Interviewer: The target is a TetR family transcriptional regulator from Actinomycetes.

Target sequence: MGRPKQFDPALAVGQAMDLFWRRGYAGTTPQDLAGELGIGKGSLYHAFGGKRQLFDLAVERYLDQHVEATIATLERPGPARERLRTALRRLVEADADHRGCLMINSAVEFGLPDDAVVRQVRRMFARIEGAFEALLASGQRAGEIRPDLDAGATAGLLLNTVAGLRVLARVESSPDRLLRVVDATVDLL

Starting binder: LTEEEKEYQRDVDQMLEDNEREIAEAESEAGRAKLEEELADLQQIKADFEADPAEVLAAIMAKYQ

Structure prediction before any mutation:
């Protein structure tokens, strides 16, 4: 009998993230994960503690790779409207594979306010909303954004718009309609 | 048990049940031996969890912080 299979944990978390993204949490079994990662069921548990723990790591990977990239675009120097347009267009283009957003998909799947996953998703939504509010407030100070908007309320509207874009991307055959929504959204600010 | 601990327990129990079924249905000696090795691993994982559920989950999460 040999020792447990050797594997790269960072690669494994990425593979798990992709599987959860395609199938959802409930739609992914520990056996599916072990098979996708090419490791034994015991190795999955020894390394990660099982499906739920691996999902938590996958969510952290998604934040680091996707949500933080969006926030970075919003926080770059430059005209506020163009930073916002670039960030939203990139999300629409990234959704060409119809996966949507792992975080938004998870929020819908879990749905319960006190579930640990829901709390993690809410914390990440607050990060994005905070980045929108900062962009709007600084844009207003620079004369780039309408001064009569409530930056906080409008940031909430933008978060809702992102959620809508990411859900609709799962069923739209072409990005064109969604890209027009992006342009309309930016043009109203 | 927390909801996370209950889910861990449920998944391990299901995998044990599936593994035992697969052993009963195994068509080769090599396949059966591999499944029996996995069964022993899963049984140990279950035993460790039952002894201290919170410690098991905390120890695993500490690896990735």
């Amino acid at each position: 009998m040999g020792r447990p299979k050797q594997f790269d944990p960072a690669l494994a978390v990425g593979q798990a993230m992709d599987l959860f993204w395609r199938r959802g949490y409930a739609g992914t079994t520990p056996q599916d994960l072990a098979g996708e990662l090419g490791i034994g069921k015991g190795s999955l548990y020894h390394a990660f503690g099982g499906k739920r723990q691996l999902f938590d790591l996958a969510v952290e990977r998604y934040l680091d790779q996707h949500v933080e990239a969006t926030i970075a675009t919003l926080e770059r120097p430059g005209p506020a409207r163009e930073r916002l347009r670039t960030a939203l267009r990139r999300l629409v283009e990234a959704d060409a594979d119809h996966r949507g957003c792992l975080m938004i998909n998870s929020a819908v799947e879990f749905g319960l306010p006190d579930d640990a996953v829901v709390r993690q998703v809410r914390r990440m939504f607050a990060r994005i909303e905070g980045a929108f509010e900062a962009l709007l407030a600084s844009g207003q100070r620079a004369g780039e954004i309408r001064p009569d908007l409530d930056a906080g309320a409008t940031a909430g509207l933008l978060l809702n718009t992102v959620a809508g874009l990411r859900v609709l991307a799962r069923v739209e055959s072409s990005p064109d309609r969604l890209l027009r929504v992006v342009d309309a959204t930016v043009d109203l600010l | 048990l927390t909801e996370e601990e209950k889910e861990y327990q449920r998944d391990v129990d299901q995998m044990l049940e599936d593994n035992e079924r697969e052993i009963a249905e195994a068509e080769s000696e090599a396949g059966r031996a591999k499944l029996e090795e996995e069964l022993a691993d899963l049984q140990q994982i279950k035993a460790d969890f039952e002894a201290d559920p919170a410690e098991v989950l905390a120890a695993i999460m500490a690896k990735y912080q």

All structures and changes in binding discussed here are computational predictions, not laboratory measurements.

The first round makes Glu7Met, Asp41Thr and Lys63Ser in the binder. On the target, Glu7 hydrogen-bonds to Tyr25 and forms a salt bridge with Arg52, Asp41 grazes Gly42, and Lys63 hydrogen-bonds to the His46 backbone. What happens?

Designer: The combination is predicted to be deleterious, so the starting design remains the incumbent, the best so far. No reliable binding pose emerges. Losing polar contacts from both the first and third helices may be responsible.

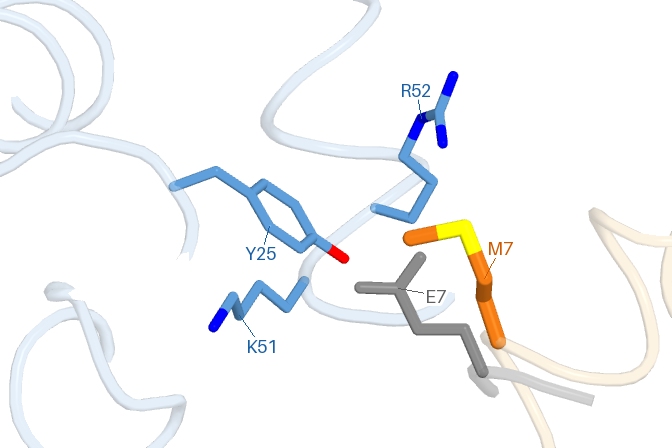
Glu7Met near target Tyr25, Lys51 and Arg52, with the old side chain gray, the new one orange and target residues blue. These views use one predicted model apiece and draw its polar contacts as dashes; only those that persist from model to model count as bonds in the text.

Interviewer: Next come Tyr8Met, Asp11Leu and Lys63Thr. Tyr8 rests on target Tyr45 and Gly49, Asp11 on Pro30, and Lys63 has that backbone bond.

Designer: These are also predicted to be deleterious and are dropped. The binder cannot be placed with confidence, and any of the replacements could be the cause.

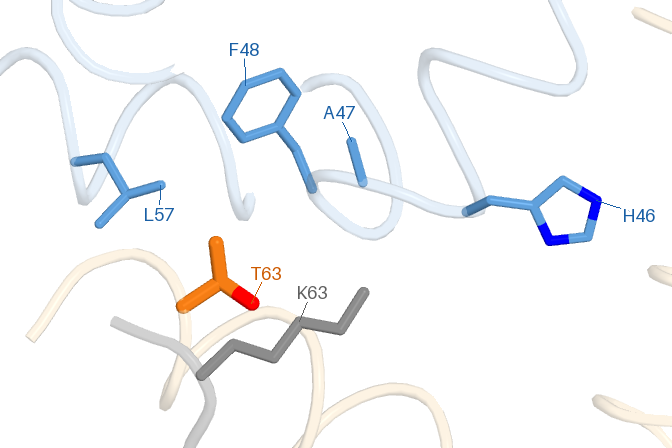
Lys63Thr, overlaid on the incumbent's pose, near target His46, Ala47, Phe48 and Leu57.

Interviewer: What about Glu4Ala, Glu50Lys and Ala51Glu? Glu4 lies against target Arg52, close to the like-charged Asp56; the others have no lasting target contact.

Designer: The predicted effect is neutral, and the incumbent stays. Ala4 just brushes target Gln53, positions 50 and 51 remain uninvolved, and binder Glu38 loses its salt bridge to target Lys41. Relief from repulsion may offset the lost contacts.

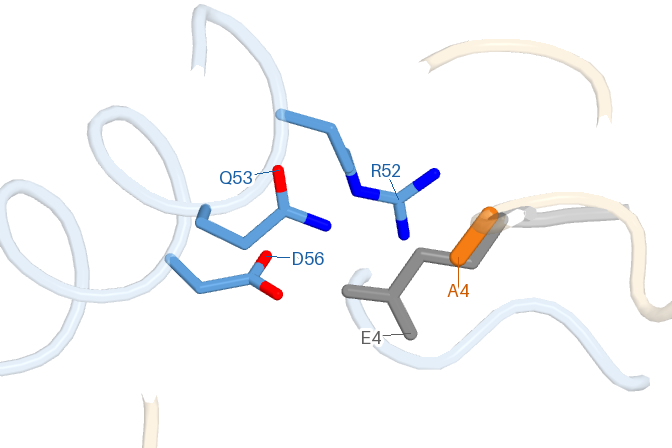
Glu4Ala near target Arg52, Gln53 and Asp56.

Interviewer: Now Asp11Gln, Leu57Ile and Lys63Val. Asp11 sits on target Pro30, binder Leu57 skims Gln53, and Lys63 bonds to the His46 backbone.

Designer: This set is predicted to be deleterious and is discarded, again with no trustworthy pose. Each round replacing Lys63 has gone this way, which suggests its long, hydrogen-bonding side chain matters, but it has never changed alone.

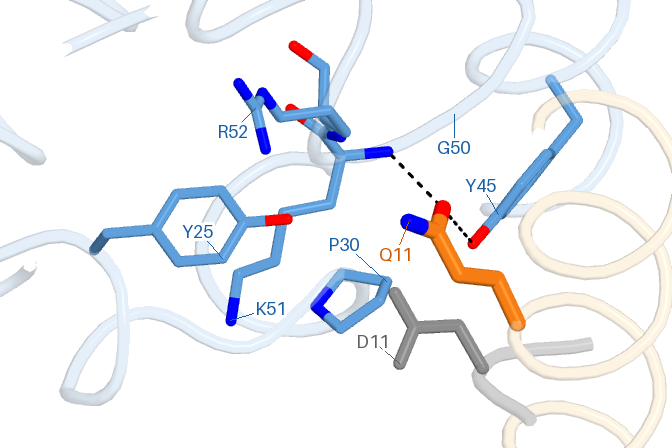
Asp11Gln near target Tyr25, Pro30, Tyr45, Lys51 and Arg52.

Interviewer: And Gln14Glu by itself? Gln14, in the first helix, has no consistent target contact.

Designer: It is predicted to be beneficial and gives a new incumbent. Glu14 settles against target Gln31, with a hydrogen bond involving backbone. Binder Met15 and Asp18 also reach Gln31, and Asp18 pairs with target Lys41, although the Glu7 and Glu38 salt bridges disappear. The glutamate probably helps seat this helix against Gln31.

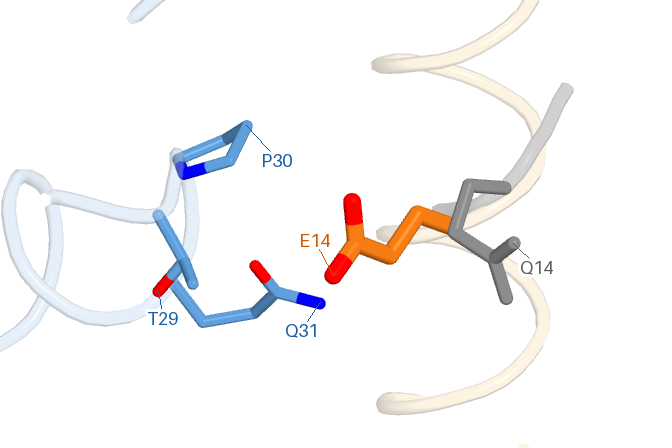
Gln14Glu near target Thr29, Pro30 and Gln31.

Interviewer: The next round brings Val12Leu, Ile60Gly and Met61Lys. Val12 contacts target Tyr45, Ile60 lies on Gly49, and Met61 only grazes Gln53.

Designer: Together they are predicted to be beneficial, and all are carried forward. Leu12 keeps the Tyr45 contact, Gly60 skims Gly49 and Gln53, and Lys61 rests against Gln53. Binder Tyr64 loses a hydrogen bond to the target's Phe48 backbone. Leucine may cover the aromatic ring better, or glycine may let the third helix approach, but their contributions cannot be separated.

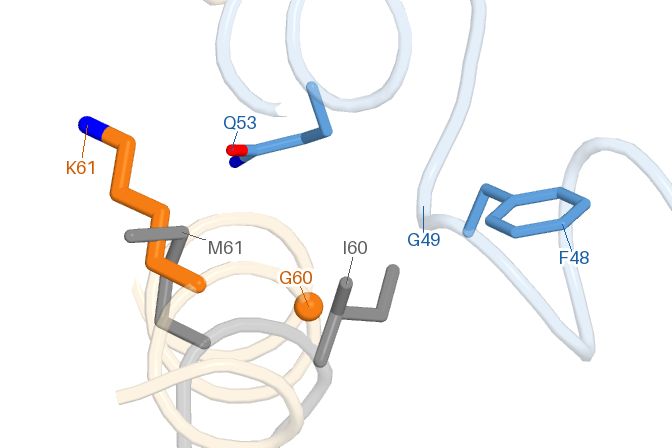
Ile60Gly and Met61Lys near target Phe48, Gly49 and Gln53.

Interviewer: How does Glu55Ala fare? Glu55 is in the third helix and does not engage the target.

Designer: The prediction is neutral, so it is not adopted. Alanine makes no stable contact either, presumably leaving the interface indifferent.

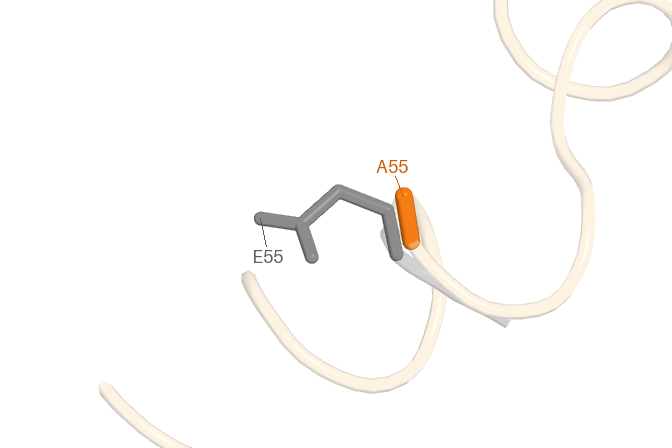
Glu55Ala, with no target residue near enough to show.

Interviewer: Take Asp41Asn. In the incumbent, this second-helix aspartate lies against target His46 and hydrogen-bonds to it.

Designer: That is predicted to be strongly deleterious, and the aspartate stays. Asn41 holds no steady contact with the target. Since the two side chains are nearly the same size, the carboxylate is probably what counts: it is a stronger hydrogen-bond acceptor for histidine than a neutral amide.

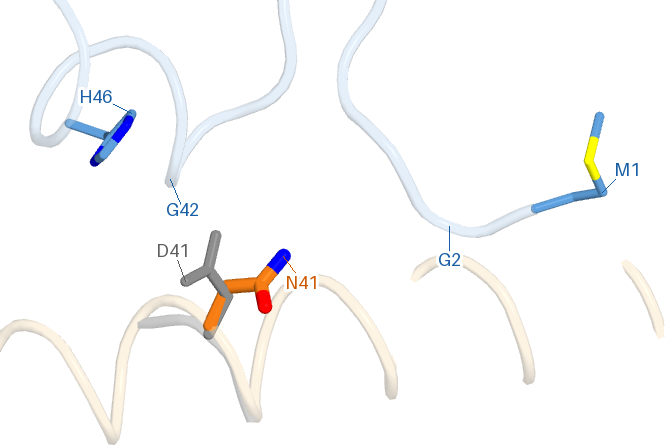
Asp41Asn near target Met1, Gly2, Gly42 and His46.

Interviewer: What of Ala54Pro? Ala54, in the third helix, has no regular target partner.

Designer: It is predicted to be neutral and is left behind. Pro54 also stays out of the interface. Proline often disrupts helices, but it may be tolerated here because it sits near the helix's start.

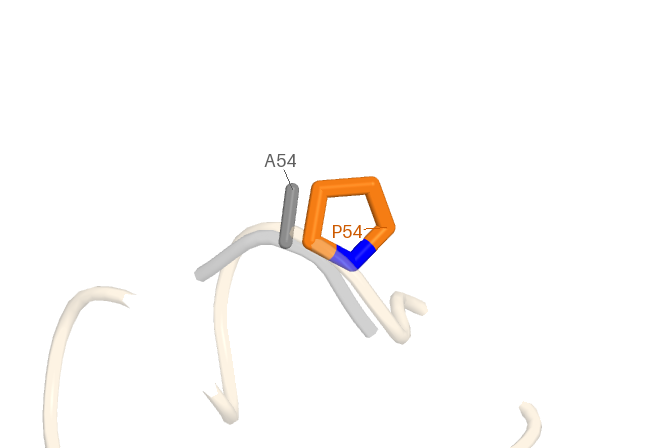
Ala54Pro, with no target residue within drawing range.

Interviewer: Then Asp18Tyr, Ala30Glu and Lys34Glu. Asp18 now touches target Gln31, while Ala30 and Lys34 have no lasting contacts.

Designer: A beneficial effect is predicted, making this the incumbent. Tyr18 lies against both Gln31 and Lys41 of the target. Binder Glu14 gains contact with Thr29 and a hydrogen bond to Gln31, and Asp11 reaches Lys51. The broad tyrosine ring is a plausible cause. Glu30 and Glu34 form no steady contacts, though their negative charge could help from a distance.

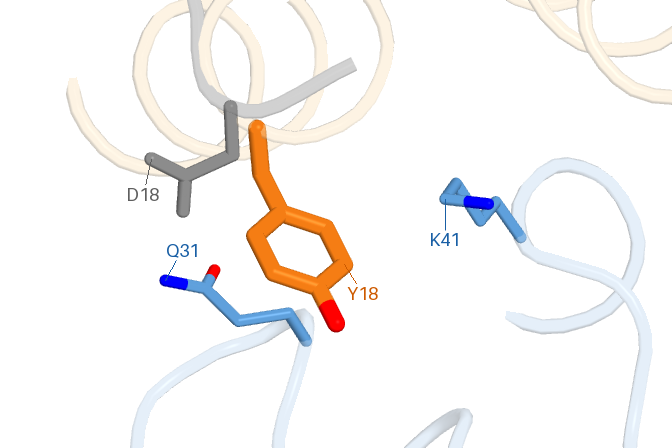
Asp18Tyr near target Gln31 and Lys41.

Interviewer: Lys61Asp reverses the charge of a residue resting on target Gln53. What follows?

Designer: It comes out neutral in the prediction, so Lys61 is retained. Asp61 hydrogen-bonds to Gln53, while binder Asp11 loses target Lys51 and Tyr64 loses its bond to the Ala47 backbone. Uncharged glutamine can partner either residue, and the gains and losses seem to cancel.

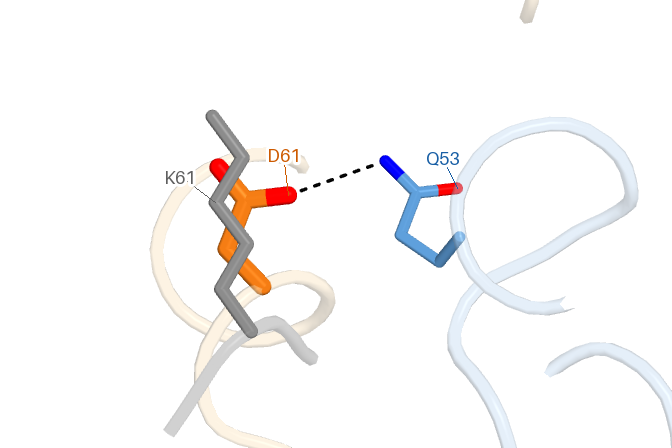
Lys61Asp beside target Gln53.

Interviewer: Consider Tyr18Asn, Glu22Ala and Glu38Lys. All the old residues meet target Lys41. Tyr18 rests on it and Gln31, Glu22 forms a salt bridge, and Glu38 now has a salt bridge, close packing and a hydrogen bond to its backbone.

Designer: These are predicted to be strongly deleterious and are rejected. No dependable pose remains. The likely explanation is that Lys41 loses its acidic partners and aromatic cover while gaining a positive neighbor.

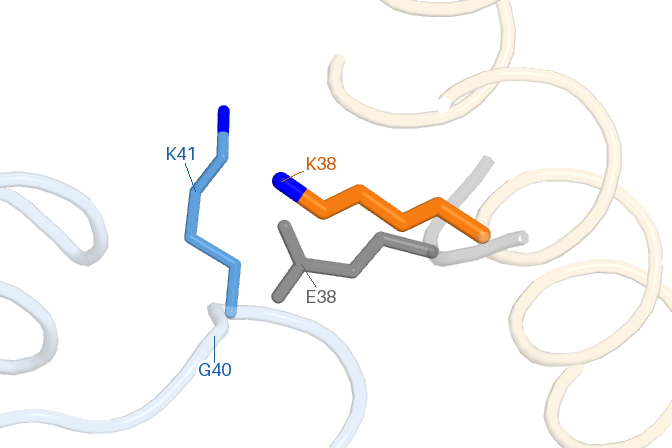
Glu38Lys near target Gly40 and Lys41.

Interviewer: What about Glu14Asp, Glu38Arg and Lys63Ala? Glu14 contacts target Thr29 and Gln31, Glu38 holds Lys41, and Lys63 bonds to the His46 backbone.

Designer: The prediction is strongly deleterious, with no convincing pose, and the incumbent stands. Aspartate may be too short, arginine may repel Lys41, and alanine has no side-chain donor. With every helix altered, the blame cannot be assigned.

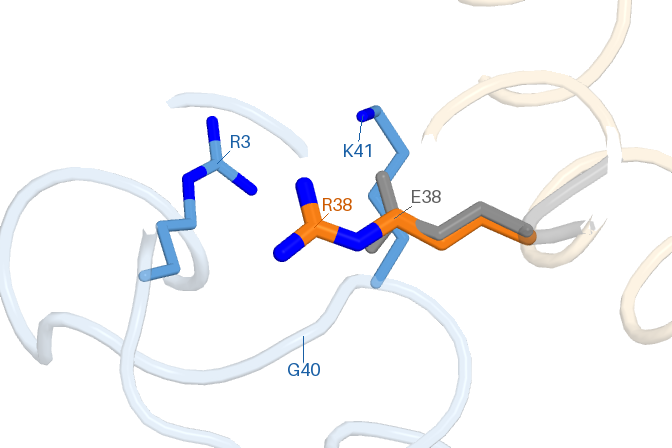
Glu38Arg, overlaid on the incumbent's pose, near target Arg3, Gly40 and Lys41.

Interviewer: Next are Glu14Phe, Tyr18Asp and Gly60Phe. Glu14 touches target Thr29 and Gln31, Tyr18 spans Gln31 and Lys41, and Gly60 skims Phe48, Gly49 and Gln53.

Designer: This set, too, is predicted to be strongly deleterious and is dropped. Phe14 finds no stable contact. Asp18 forms a salt bridge with target Lys41, but binder Asn19 loses its contact and Glu38 its salt bridge there. Phe60 spreads across target His46 through Gly49, and the first helix gains contacts with Tyr45, Gly49 and Gln53. These apparently cannot make up for the losses around Gln31 and Lys41.

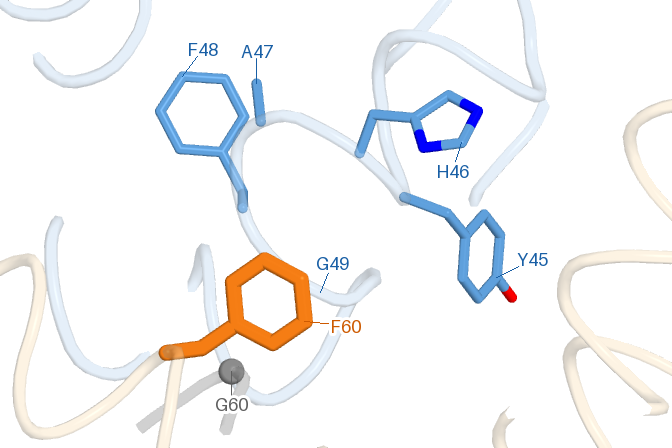
Gly60Phe near target Tyr45, His46, Ala47, Phe48 and Gly49.

Interviewer: And Glu14Tyr, Glu38Trp and Lys61His? The old residues meet target Thr29 and Gln31, Lys41, and Gln53, respectively.

Designer: They are predicted to be strongly deleterious, so none is kept. The pose becomes uncertain. Position 61 has already tolerated a very different residue, so I suspect the bulky rings replacing the glutamates.

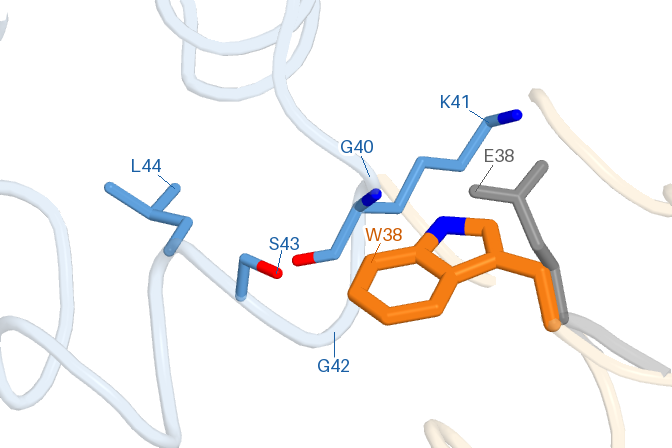
Glu38Trp, overlaid on the incumbent's pose, near target Gly40, Lys41, Gly42, Ser43 and Leu44.

Interviewer: Glu38Gly alone removes the side chain that engages both the charge and the backbone of target Lys41. What does that do?

Designer: On its own it is predicted to be deleterious, and Glu38 stays. Gly38 has no persistent target contact. This isolates the position's importance, although glycine may also loosen the helix. Earlier rounds lost the salt bridge without an overall penalty, so the backbone bond and packing may matter as well.

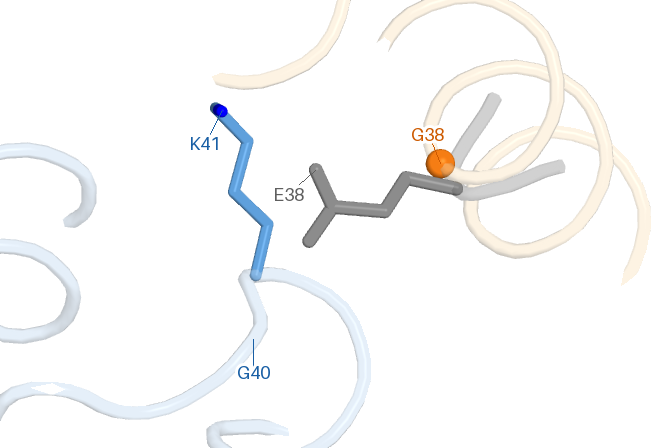
Glu38Gly near target Gly40 and Lys41.

Interviewer: Now Glu38Asn, Leu57Phe and Gly60Phe. Glu38 holds target Lys41, binder Leu57 currently has no steady contact, and Gly60 brushes Phe48, Gly49 and Gln53.

Designer: A deleterious effect is predicted, leaving the incumbent unchanged. Asn38 scarcely reaches target Lys41, Phe57 grazes Gly49 and Gln53, and Phe60 again covers His46 through Gly49. Binder Tyr8, Met15 and Asn19 gain contacts, but Glu14 loses Thr29, Lys61 loses Gln53, and Lys63 loses its His46 bond. The shorter, uncharged asparagine probably cannot substitute for glutamate, and Phe60 may displace its neighbors.

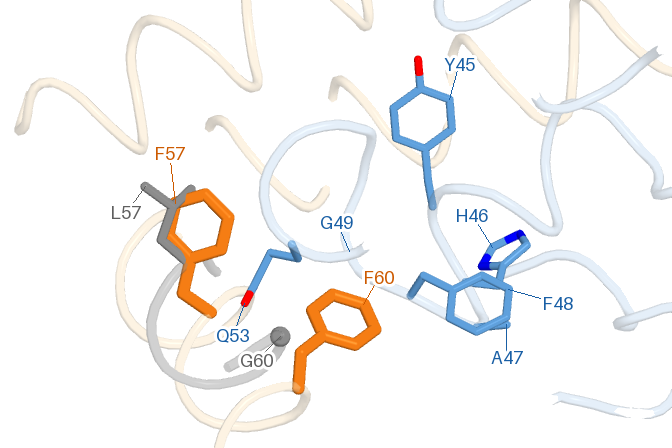
Gly60Phe and Leu57Phe near target Tyr45, His46, Ala47, Phe48, Gly49 and Gln53.

Interviewer: Which design is best overall?

Designer: The one carrying Val12Leu, Gln14Glu, Asp18Tyr, Ala30Glu, Lys34Glu, Ile60Gly and Met61Lys. It is predicted to bind far better than the start, with a confidently modelled interface.

Final binder: LTEEEKEYQRDLDEMLEYNEREIAEAESEEGRAELEEELADLQQIKADFEADPAEVLAAGKAKYQ

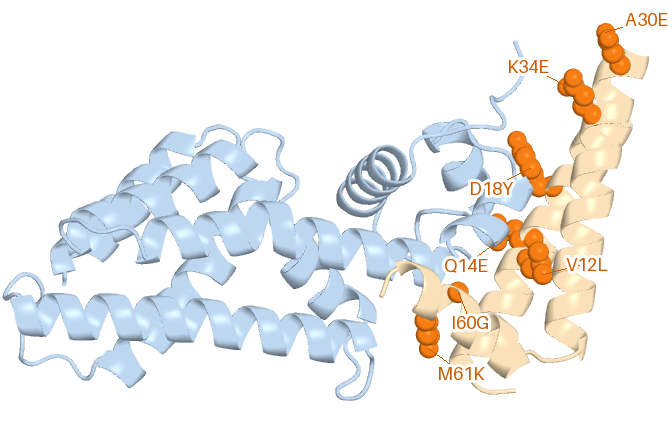
The final complex, with the target pale blue, the binder pale orange and side chains that differ from the start as orange spheres.

Interviewer: What does this target want from a binder?

Designer: The predictions favor acidic side chains at binder positions 14, 38 and 41: glutamate against target Thr29 and Gln31, glutamate against Lys41, and aspartate against His46. Each is supported by a single replacement.

With less direct evidence, they favor Tyr18 and Glu22 around target Lys41, and hydrophobic cover from binder Tyr8, Leu12, Leu42 and Ile45 on target Tyr45, with Met15 on Pro30. Binder Glu7 pairs with target Tyr25 and Arg52, and Asp11 meets Pro30 and Lys51. In the third helix, Lys63 and Tyr64 supply hydrogen bonds to the target's His46 and Ala47 backbone. Position 61 accepts either charge, and positions 54 and 55 appear tolerant.

The predictions disfavor neutralizing binder Asp41 or removing Glu38. They also caution against positive charge facing target Lys41, aromatic rings at binder positions 14, 38 and 60, and replacing Lys63, although those changes appear only in combinations.